# Fitting a helical minibinder to a zinc-binding domain

How can a highly charged binder cover a patch of tryptophans, phenylalanines and leucines while also suiting the polar groups around it? That is the problem posed by this mostly helical site on a reverse transcriptase zinc-binding domain-containing protein from Sesamum radiatum.

Target sequence: MSTNLAKRGIKVLGDCPMCSTVPETMEHLLLRCPFARQIWALALLPWLTVSQFPGGMEDWLRLMKQELGKDDFSLLLILCWLIWGARNRMLFEGTPSITEDLVLQSRRTCQAFKGAMSRVV

Starting binder, 90 residues: GRRRRRRRLRREALQAFQFMDLLAALLGPEVVERFLDALAASREQRRMVRVLQRFARRQLRRGRLGRRAYSEDDLDEFVDEYEREVRRDQ

Folding the sequences together gives this model.
Amino acid sequence: MSTNLAKRGIKVLGDCPMCSTVPETMEHLLLRCPFARQIWALALLPWLTVSQFPGGMEDWLRLMKQELGKDDFSLLLILCWLIWGARNRMLFEGTPSITEDLVLQSRRTCQAFKGAMSRVV
Amino acid sequence: GRRRRRRRLRREALQAFQFMDLLAALLGPEVVERFLDALAASREQRRMVRVLQRFARRQLRRGRLGRRAYSEDDLDEFVDEYEREVRRDQ
């Protein structure tokens, strides 16, 4: 876990702190990592794990905004934030996250956000 | 060390700032404000969410939220505020 900074001369992103098997990218963190795959399955959005990140996160979010219903897009945004938070806790504090708890939290947060998203064109 | 911790906090703040600026550009500043209010009910990343809420409200009053062309001063202000929030809670 702590070795990604020890290889400073290599100029490589460290391995994903959640799975430790491949270099970290946002596409891996959000779509390919077993941690993320479990979250999307629990959220009833398992098909997201076959999506592509063709032009980076901005292009992906624009595409998902067009393709998803507003409730699913809201859940996607909240879960992206929570997955990033889980990654940060593991990387900087060594604190593991429970995927079921994050999904339950995302559903509560999505209800609080629901009215605001209904106004998005 | 201390220098390494500061670099990590700055990187974390930059990532959060860039994500919120992207969302404001994509969805509009009012939706981002509601998004942050919803996140505030969560105990996850409470320091970051508090700093983002304060900054987003300020930038909304200034007419700058969601411009995608934020100034280096706005970014520095946000990063400094987050670093102070982290120190205050320690």
């Amino acid at each position: 876990m702590s070795t990604n900074l020890a290889k400073r001369g290599i100029k490589v992103l460290g391995d994903c702190p959640m799975c430790s098997t491949v270099p970290e990218t946002m596409e891996h963190l959000l779509l390919r990592c077993p941690f993320a795959r479990q979250i999307w399955a629990l959220a009833l959005l398992p098909w997201l794990t076959v999506s592509q990140f063709p032009g980076g996160m901005e292009d992906w979010l624009r595409l998902m905004k067009q393709e998803l219903g507003k409730d699913d897009f809201s859940l996607l945004l909240i879960l992206c934030w929570l997955i990033w938070g889980a990654r940060n806790r593991m990387l900087f504090e060594g604190t593991p996250s429970i995927t079921e708890d994050l999904v339950l939290q995302s559903r509560r947060t999505c209800q609080a956000f629901k009215g605001a998203m209904s106004r998005v064109v | 060390g201390r220098r390494r911790r500061r670099r990590r906090l700055r990187r974390e703040a930059l990532q959060a700032f860039q994500f919120m600026d992207l969302l404001a550009a994509l969805l509009g500043p009012e939706v981002v404000e509601r998004f942050l209010d919803a996140l505030a009910a969560s105990r996850e990343q409470r320091r970051m969410v508090r700093v983002l809420q304060r900054f987003a409200r300020r930038q909304l009053r200034r007419g700058r939220l969601g411009r995608r062309a934020y100034s280096e001063d706005d970014l520095d202000e946000f990063v400094d505020e987050y670093e102070r929030e982290v120190r205050r809670d320690q």

All structures and outcomes here come from computation, not experiment. Each design is compared with the reference, the best binder so far. Swapped residues belong to the binder, and the partners they touch belong to the target.

## Design 1

Q: R4 has no lasting partner, L52 in helix 3 touches W81, and loop residue R68 pairs with E58. What does R4→S + L52→M + R68→V do?

A: Predicted binding is much weaker, and no reliable placement emerges. Valine cannot form the salt bridge, which may contribute.

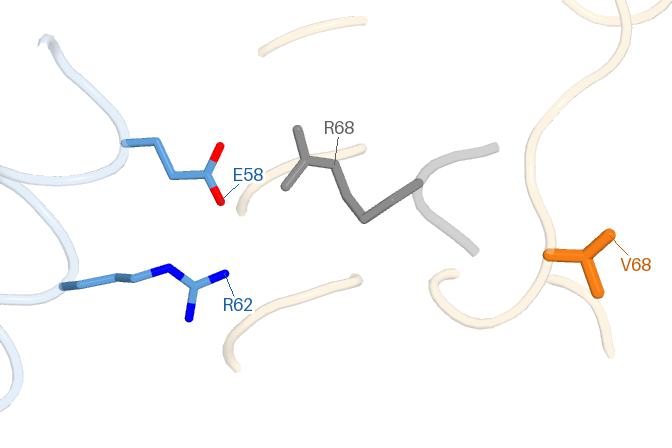
R68→V overlaid on the earlier design's pose near target E58 and R62, with the old side chain gray, the new orange and the target blue. These views use one predicted model apiece and draw its polar contacts as dashes; the text counts only contacts that most of the models share.

## Design 2

Q: S42 in helix 2 hydrogen-bonds to Q105, and M48 in helix 3 rests against W81. How does S42→D + M48→L fare?

A: It is expected to reduce affinity. D42 keeps the hydrogen bond, but L48 only grazes W81, perhaps lacking methionine's reach.

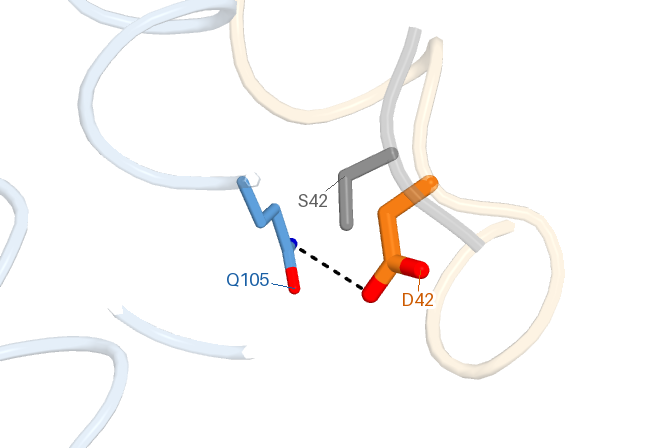
S42→D beside target Q105.

## Design 3

Q: L23 touches L77, F35 touches L77, I78 and F113, and loop residue E44 meets L82 and pairs with R89. What follows from L23→F + F35→I + E44→F?

A: The combination is computed to be highly unfavorable. F23 adds L61, and F44 trades its salt bridge for broader packing, but I35 loses I78. Binder F19 also leaves M57, so the new bulk may disturb the central fit.

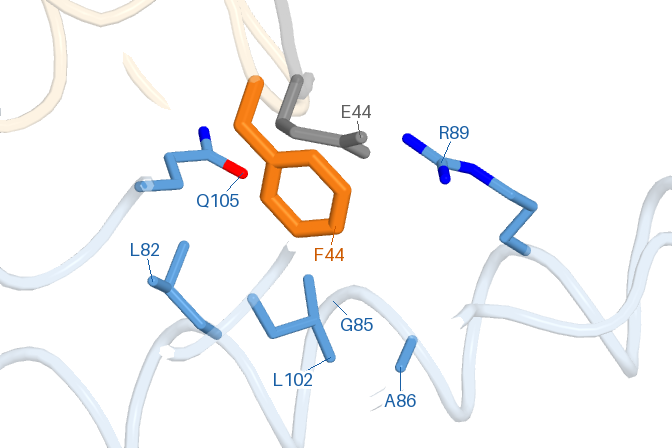
E44→F among target L82, G85, R89, L102 and Q105.

## Design 4

Q: R11 in helix 1 grazes F92, while F35 in helix 2 lies against L77, I78 and F113. What about R11→L + F35→W?

A: Predicted binding is far weaker. The binder moves, L11 finds no lasting partner, and W35 touches L77 and W81, losing I78 and F113. The indole may be too large here.

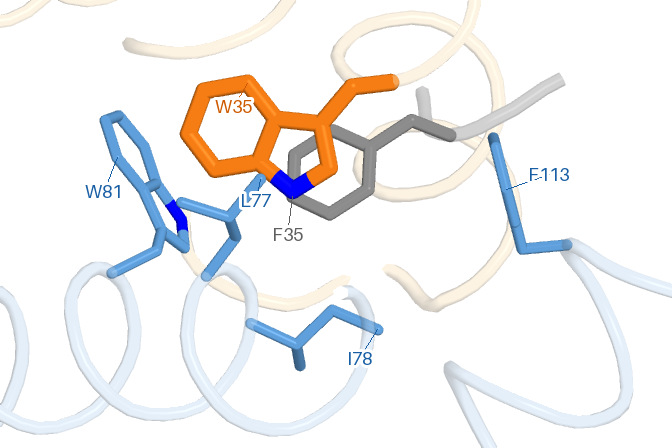
F35→W near target L77, I78, W81 and F113.

## Design 5

Q: F19 in helix 1 lies against M57 and W81, and F35 against L77, I78 and F113. What does F19→N + F35→W do?

A: It is expected to reduce affinity sharply, and the binder's placement is uncertain. Asparagine probably suits these nonpolar partners poorly, though W35 could also be responsible.

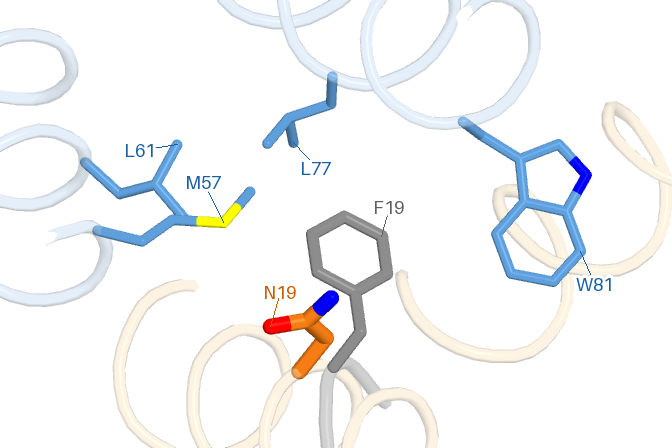
F19→N overlaid on the earlier design's pose, near target M57, L61, L77 and W81.

## Design 6

Q: R11 grazes F92, A16 sits against W81 and W84, and L39 touches W81. How does R11→L + A16→M + L39→I compare?

A: Predicted binding is much weaker. L11 reaches L13 and I39 retains W81, but M16 loses W84. Binder M20 also leaves W81, suggesting that extra bulk at position 16 holds helix 1 away.

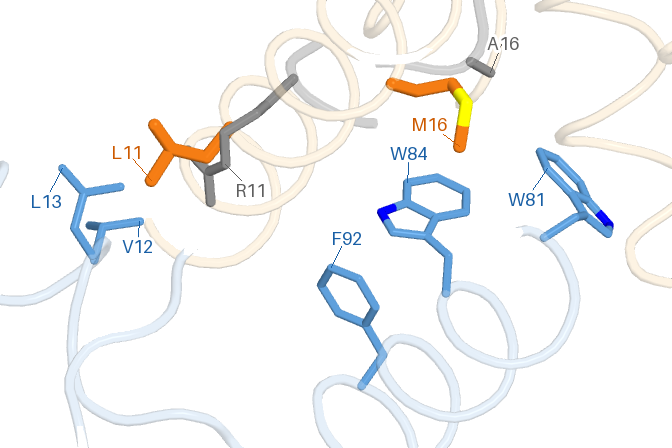
R11→L + A16→M near target L13, W81, W84 and F92.

## Design 7

Q: Q15 in helix 1 touches and hydrogen-bonds to W84, and R68 pairs with E58. What follows from Q15→L + R68→H?

A: The pair is computed to be strongly unfavorable. In a displaced binder, L15 touches L13, W84 and R87, while H68 has no lasting partner. Losing the hydrogen bond and salt bridge may outweigh the added packing.

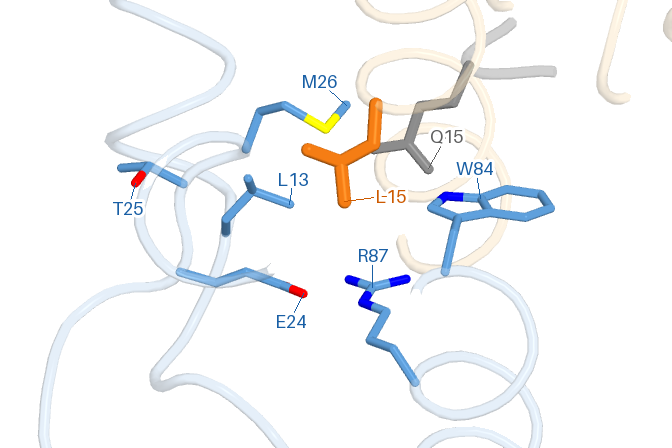
Q15→L near target L13, W84 and R87.

## Design 8

Q: M20 touches W81, S42 hydrogen-bonds to Q105, and loop residue Q45 lies along W81, W84 and G85. What about M20→Q + S42→E + Q45→D?

A: Expected affinity drops steeply, with no dependable model of the complex. Added polarity and charge around the target's tryptophans may be costly to bury.

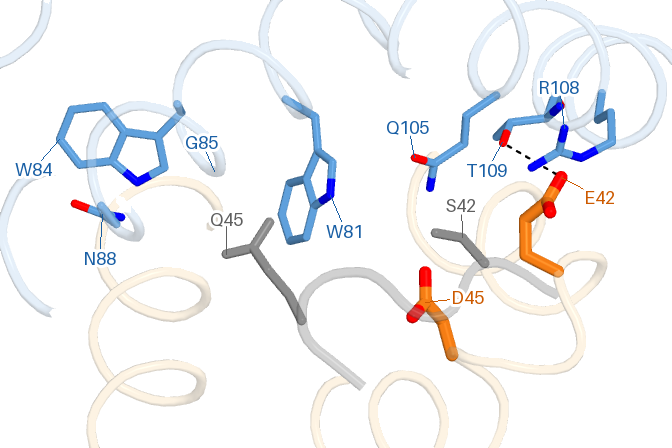
S42→E + Q45→D near target W81, W84, Q105 and T109.

## Design 9

Q: Q15 hydrogen-bonds to W84, and L39 in helix 2 touches W81. How does Q15→L + L39→W fare?

A: Predicted binding is far weaker. L15 gains L13, M26 and R87 but gives up the hydrogen bond. W39 keeps W81 while binder M20 loses it, which may reflect crowding.

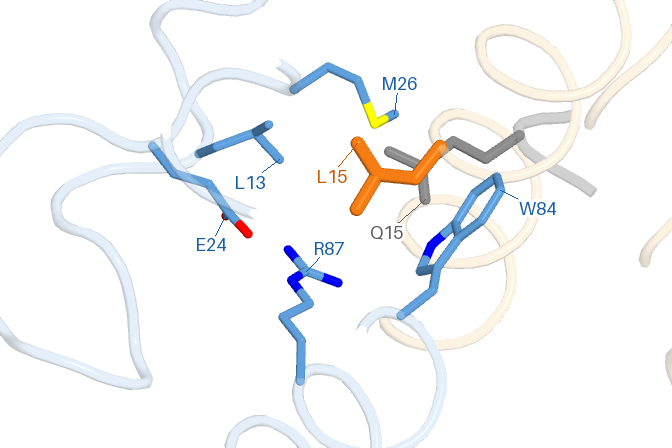
Q15→L near target L13, M26, W84 and R87.

## Design 10

Q: F19 touches M57 and W81, L27 touches K65 and F73, and L52 touches W81. What does F19→W + L27→I + L52→F do?

A: It is computed to be very unfavorable, and no trustworthy arrangement appears. All the swaps stay hydrophobic, so shape may be the difficulty.

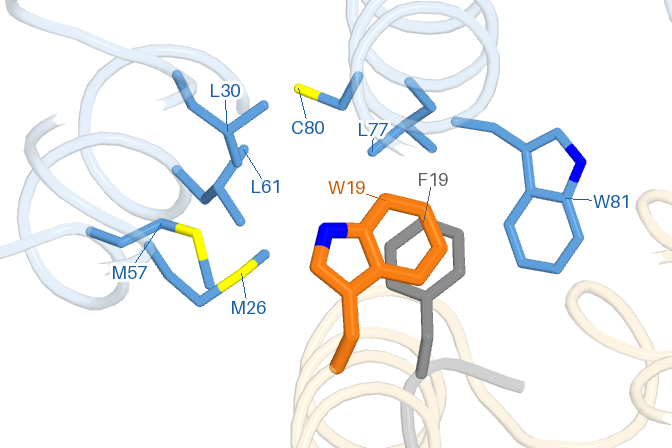
F19→W near target M57, L61, L77 and W81.

## Design 11

Q: L26 in helix 1 lies against L61 and R62, and A38 in helix 2 against A112 and F113. What follows from L26→G + A38→Y?

A: A large loss of affinity is expected. The binder repositions, with G26 only skimming E58 and R62, and Y38 meeting I78 and F113. Glycine probably leaves a gap, while tyrosine may overfill an alanine-sized space.

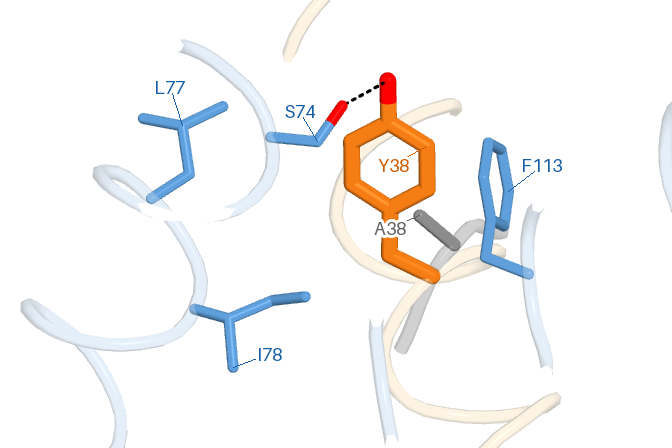
A38→Y near target S74, L77, I78 and F113, with the old binder overlaid on the new pose.

## Design 12

Q: R8 in helix 1 rests on F92, and A16 against W81 and W84. How does R8→K + A16→I compare?

A: Predicted binding is much weaker. K8 retains F92, but I16 scarcely reaches either tryptophan, and binder F19 loses W81. A branched side chain at position 16 may prevent close approach.

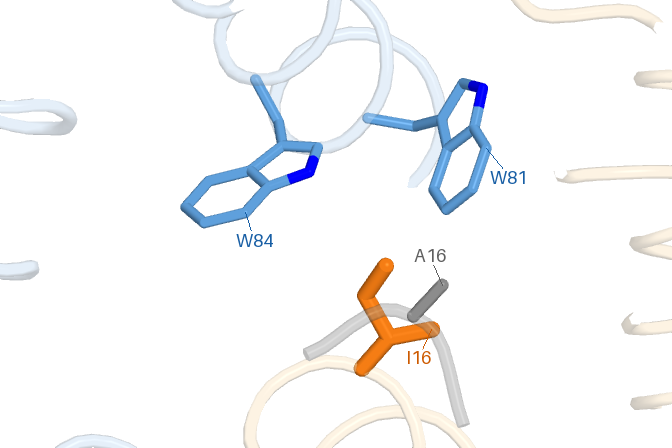
A16→I beside target W81 and W84.

## Design 13

Q: R8 rests on F92, A25 in helix 1 has no lasting partner, and E44 meets L82 and pairs with R89. What about R8→E + A25→R + E44→A?

A: This is expected to enhance affinity, and it becomes the reference. E8 retains F92, and R25 forms a salt bridge with E58, despite the like charge of target R62 nearby. A44 gives up its old partners for Q105, while binder L39 and S42 gain T109. The new bridge and closer seating of helix 2 may both help, but no swap is tested alone.

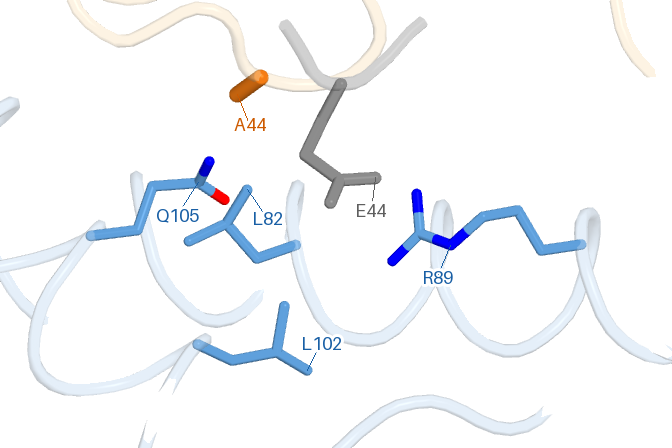
E44→A near target L82, R89, L102 and Q105.

## Design 14

Q: In helix 2, R34 touches A116, A38 touches A112 and F113, and L39 touches W81 and T109. What does R34→H + A38→R + L39→Y do?

A: Predicted binding is far weaker, and the binder cannot be placed reliably. Larger side chains at positions 38 and 39 may again crowd this face.

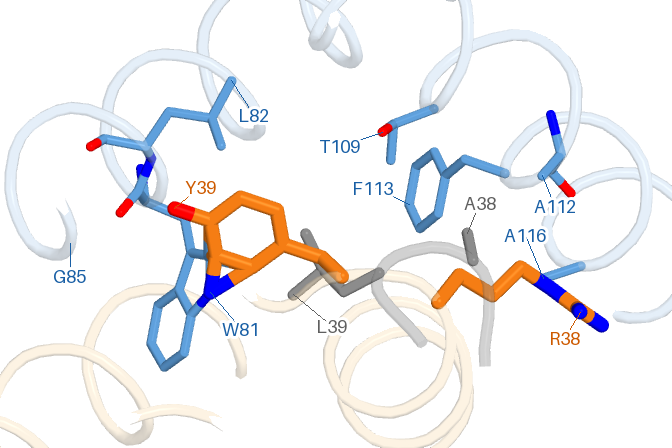
L39→Y + A38→R near target W81, T109, A112 and F113.

## Design 15

Q: L26 lies against L61 and R62, and L52 against W81. How does L26→K + L52→M fare?

A: The pair is computed to be unfavorable. M52 retains W81, but the binder slides and K26 pairs with E58, leaving L61 and R62. The salt bridge seems a poor substitute for leucine's packing.

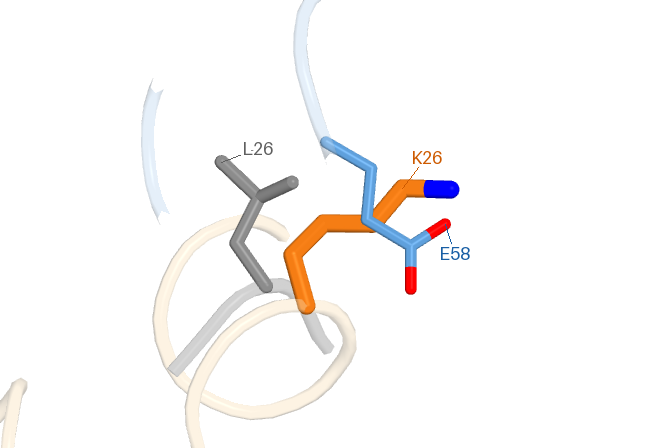
L26→K beside target E58, with the old binder overlaid on the new pose.

## Design 16

Q: In helix 1, L9 has no lasting partner, and E12 touches W84 and N88. What follows from L9→S + E12→D?

A: It is expected to reduce affinity greatly. S9 reaches F92, while D12 touches W84 and F92 and hydrogen-bonds to N88. These gains do not explain the result, though binder M20 loses W81, and both new residues are poorer helix formers.

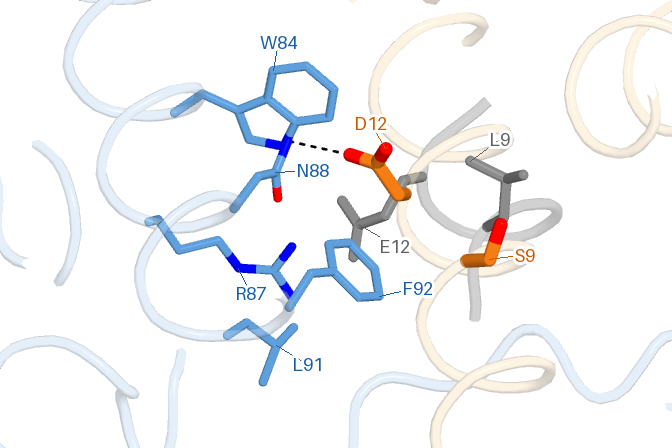
E12→D + L9→S near target W84, N88 and F92.

## Design 17

Q: L26 lies against L61 and R62, A44 touches Q105, and Q45 now hydrogen-bonds to W81. How does L26→A + A44→G + Q45→D compare?

A: Predicted binding is much weaker. The binder settles differently, with A26 touching E58 and L61 and making a backbone hydrogen bond to R62. G44 and D45 have no lasting partners, suggesting that the loop loses its hold.

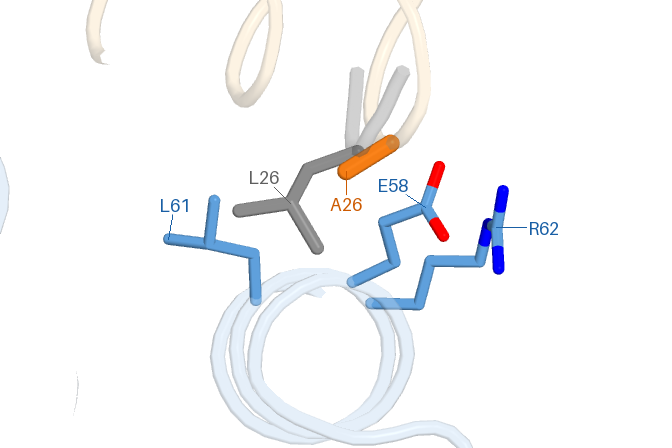
L26→A near target E58, L61 and R62, with the old binder overlaid on the new pose.

## Design 18

Q: E8 rests on F92, and E12 touches W84 and N88. What does E8→L + E12→F do?

A: Predicted binding is stronger, and this becomes the reference. L8 keeps F92, while F12 spans W84, N88, L91 and F92. Binder R5 and L9 also reach F92, and Q15 gains a hydrogen bond to R87. Nonpolar side chains probably cover this patch better than carboxylates, though the swaps share the credit.

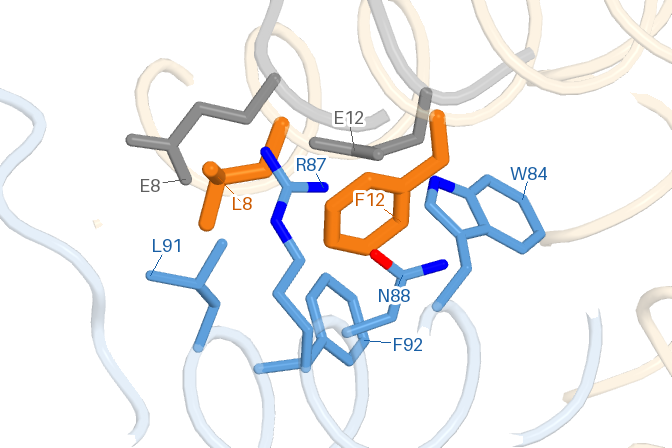
E12→F + E8→L near target W84, N88, L91 and F92.

## What this target wants

Design 18 is the best overall, carrying R8→L + E12→F + A25→R + E44→A relative to the start. Its interface is modelled with confidence, and its predicted binding is far stronger than the starting binder's.

Final sequence: GRRRRRRLLRRFALQAFQFMDLLARLLGPEVVERFLDALAASRAQRRMVRVLQRFARRQLRRGRLGRRAYSEDDLDEFVDEYEREVRRDQ

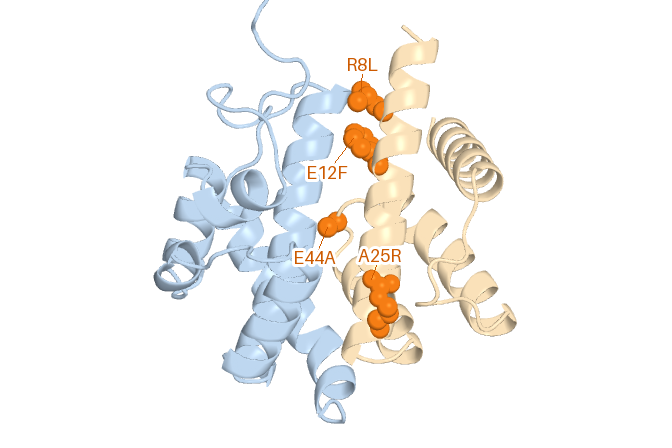
The final complex, with the target pale blue, the binder pale orange and side chains that differ from the start as orange spheres.

Because swaps always come in groups, preferences at single positions are inferences. The predictions favor nonpolar binder L8 and F12 over target F92 and its surroundings, with F19, M20, L39 and L52 around target W81. They also favor keeping binder L23, L26, L27 and F35 against the target's L61, F73, L77 and F113. Small alanines seem to suit binder positions 16, 38 and 44.

Among polar contacts, the favored design has binder Q15 hydrogen-bonded to target W84 and R87, binder S42 to target Q105 and T109, and binder R25 and R68 paired with target E58.

The predictions argue against enlarging binder positions 16, 38 and 39, replacing F19 or F35, shrinking or charging L26, and placing acids at 42 or 45. Extra contacts appear to help only when the packing around the target's tryptophans survives.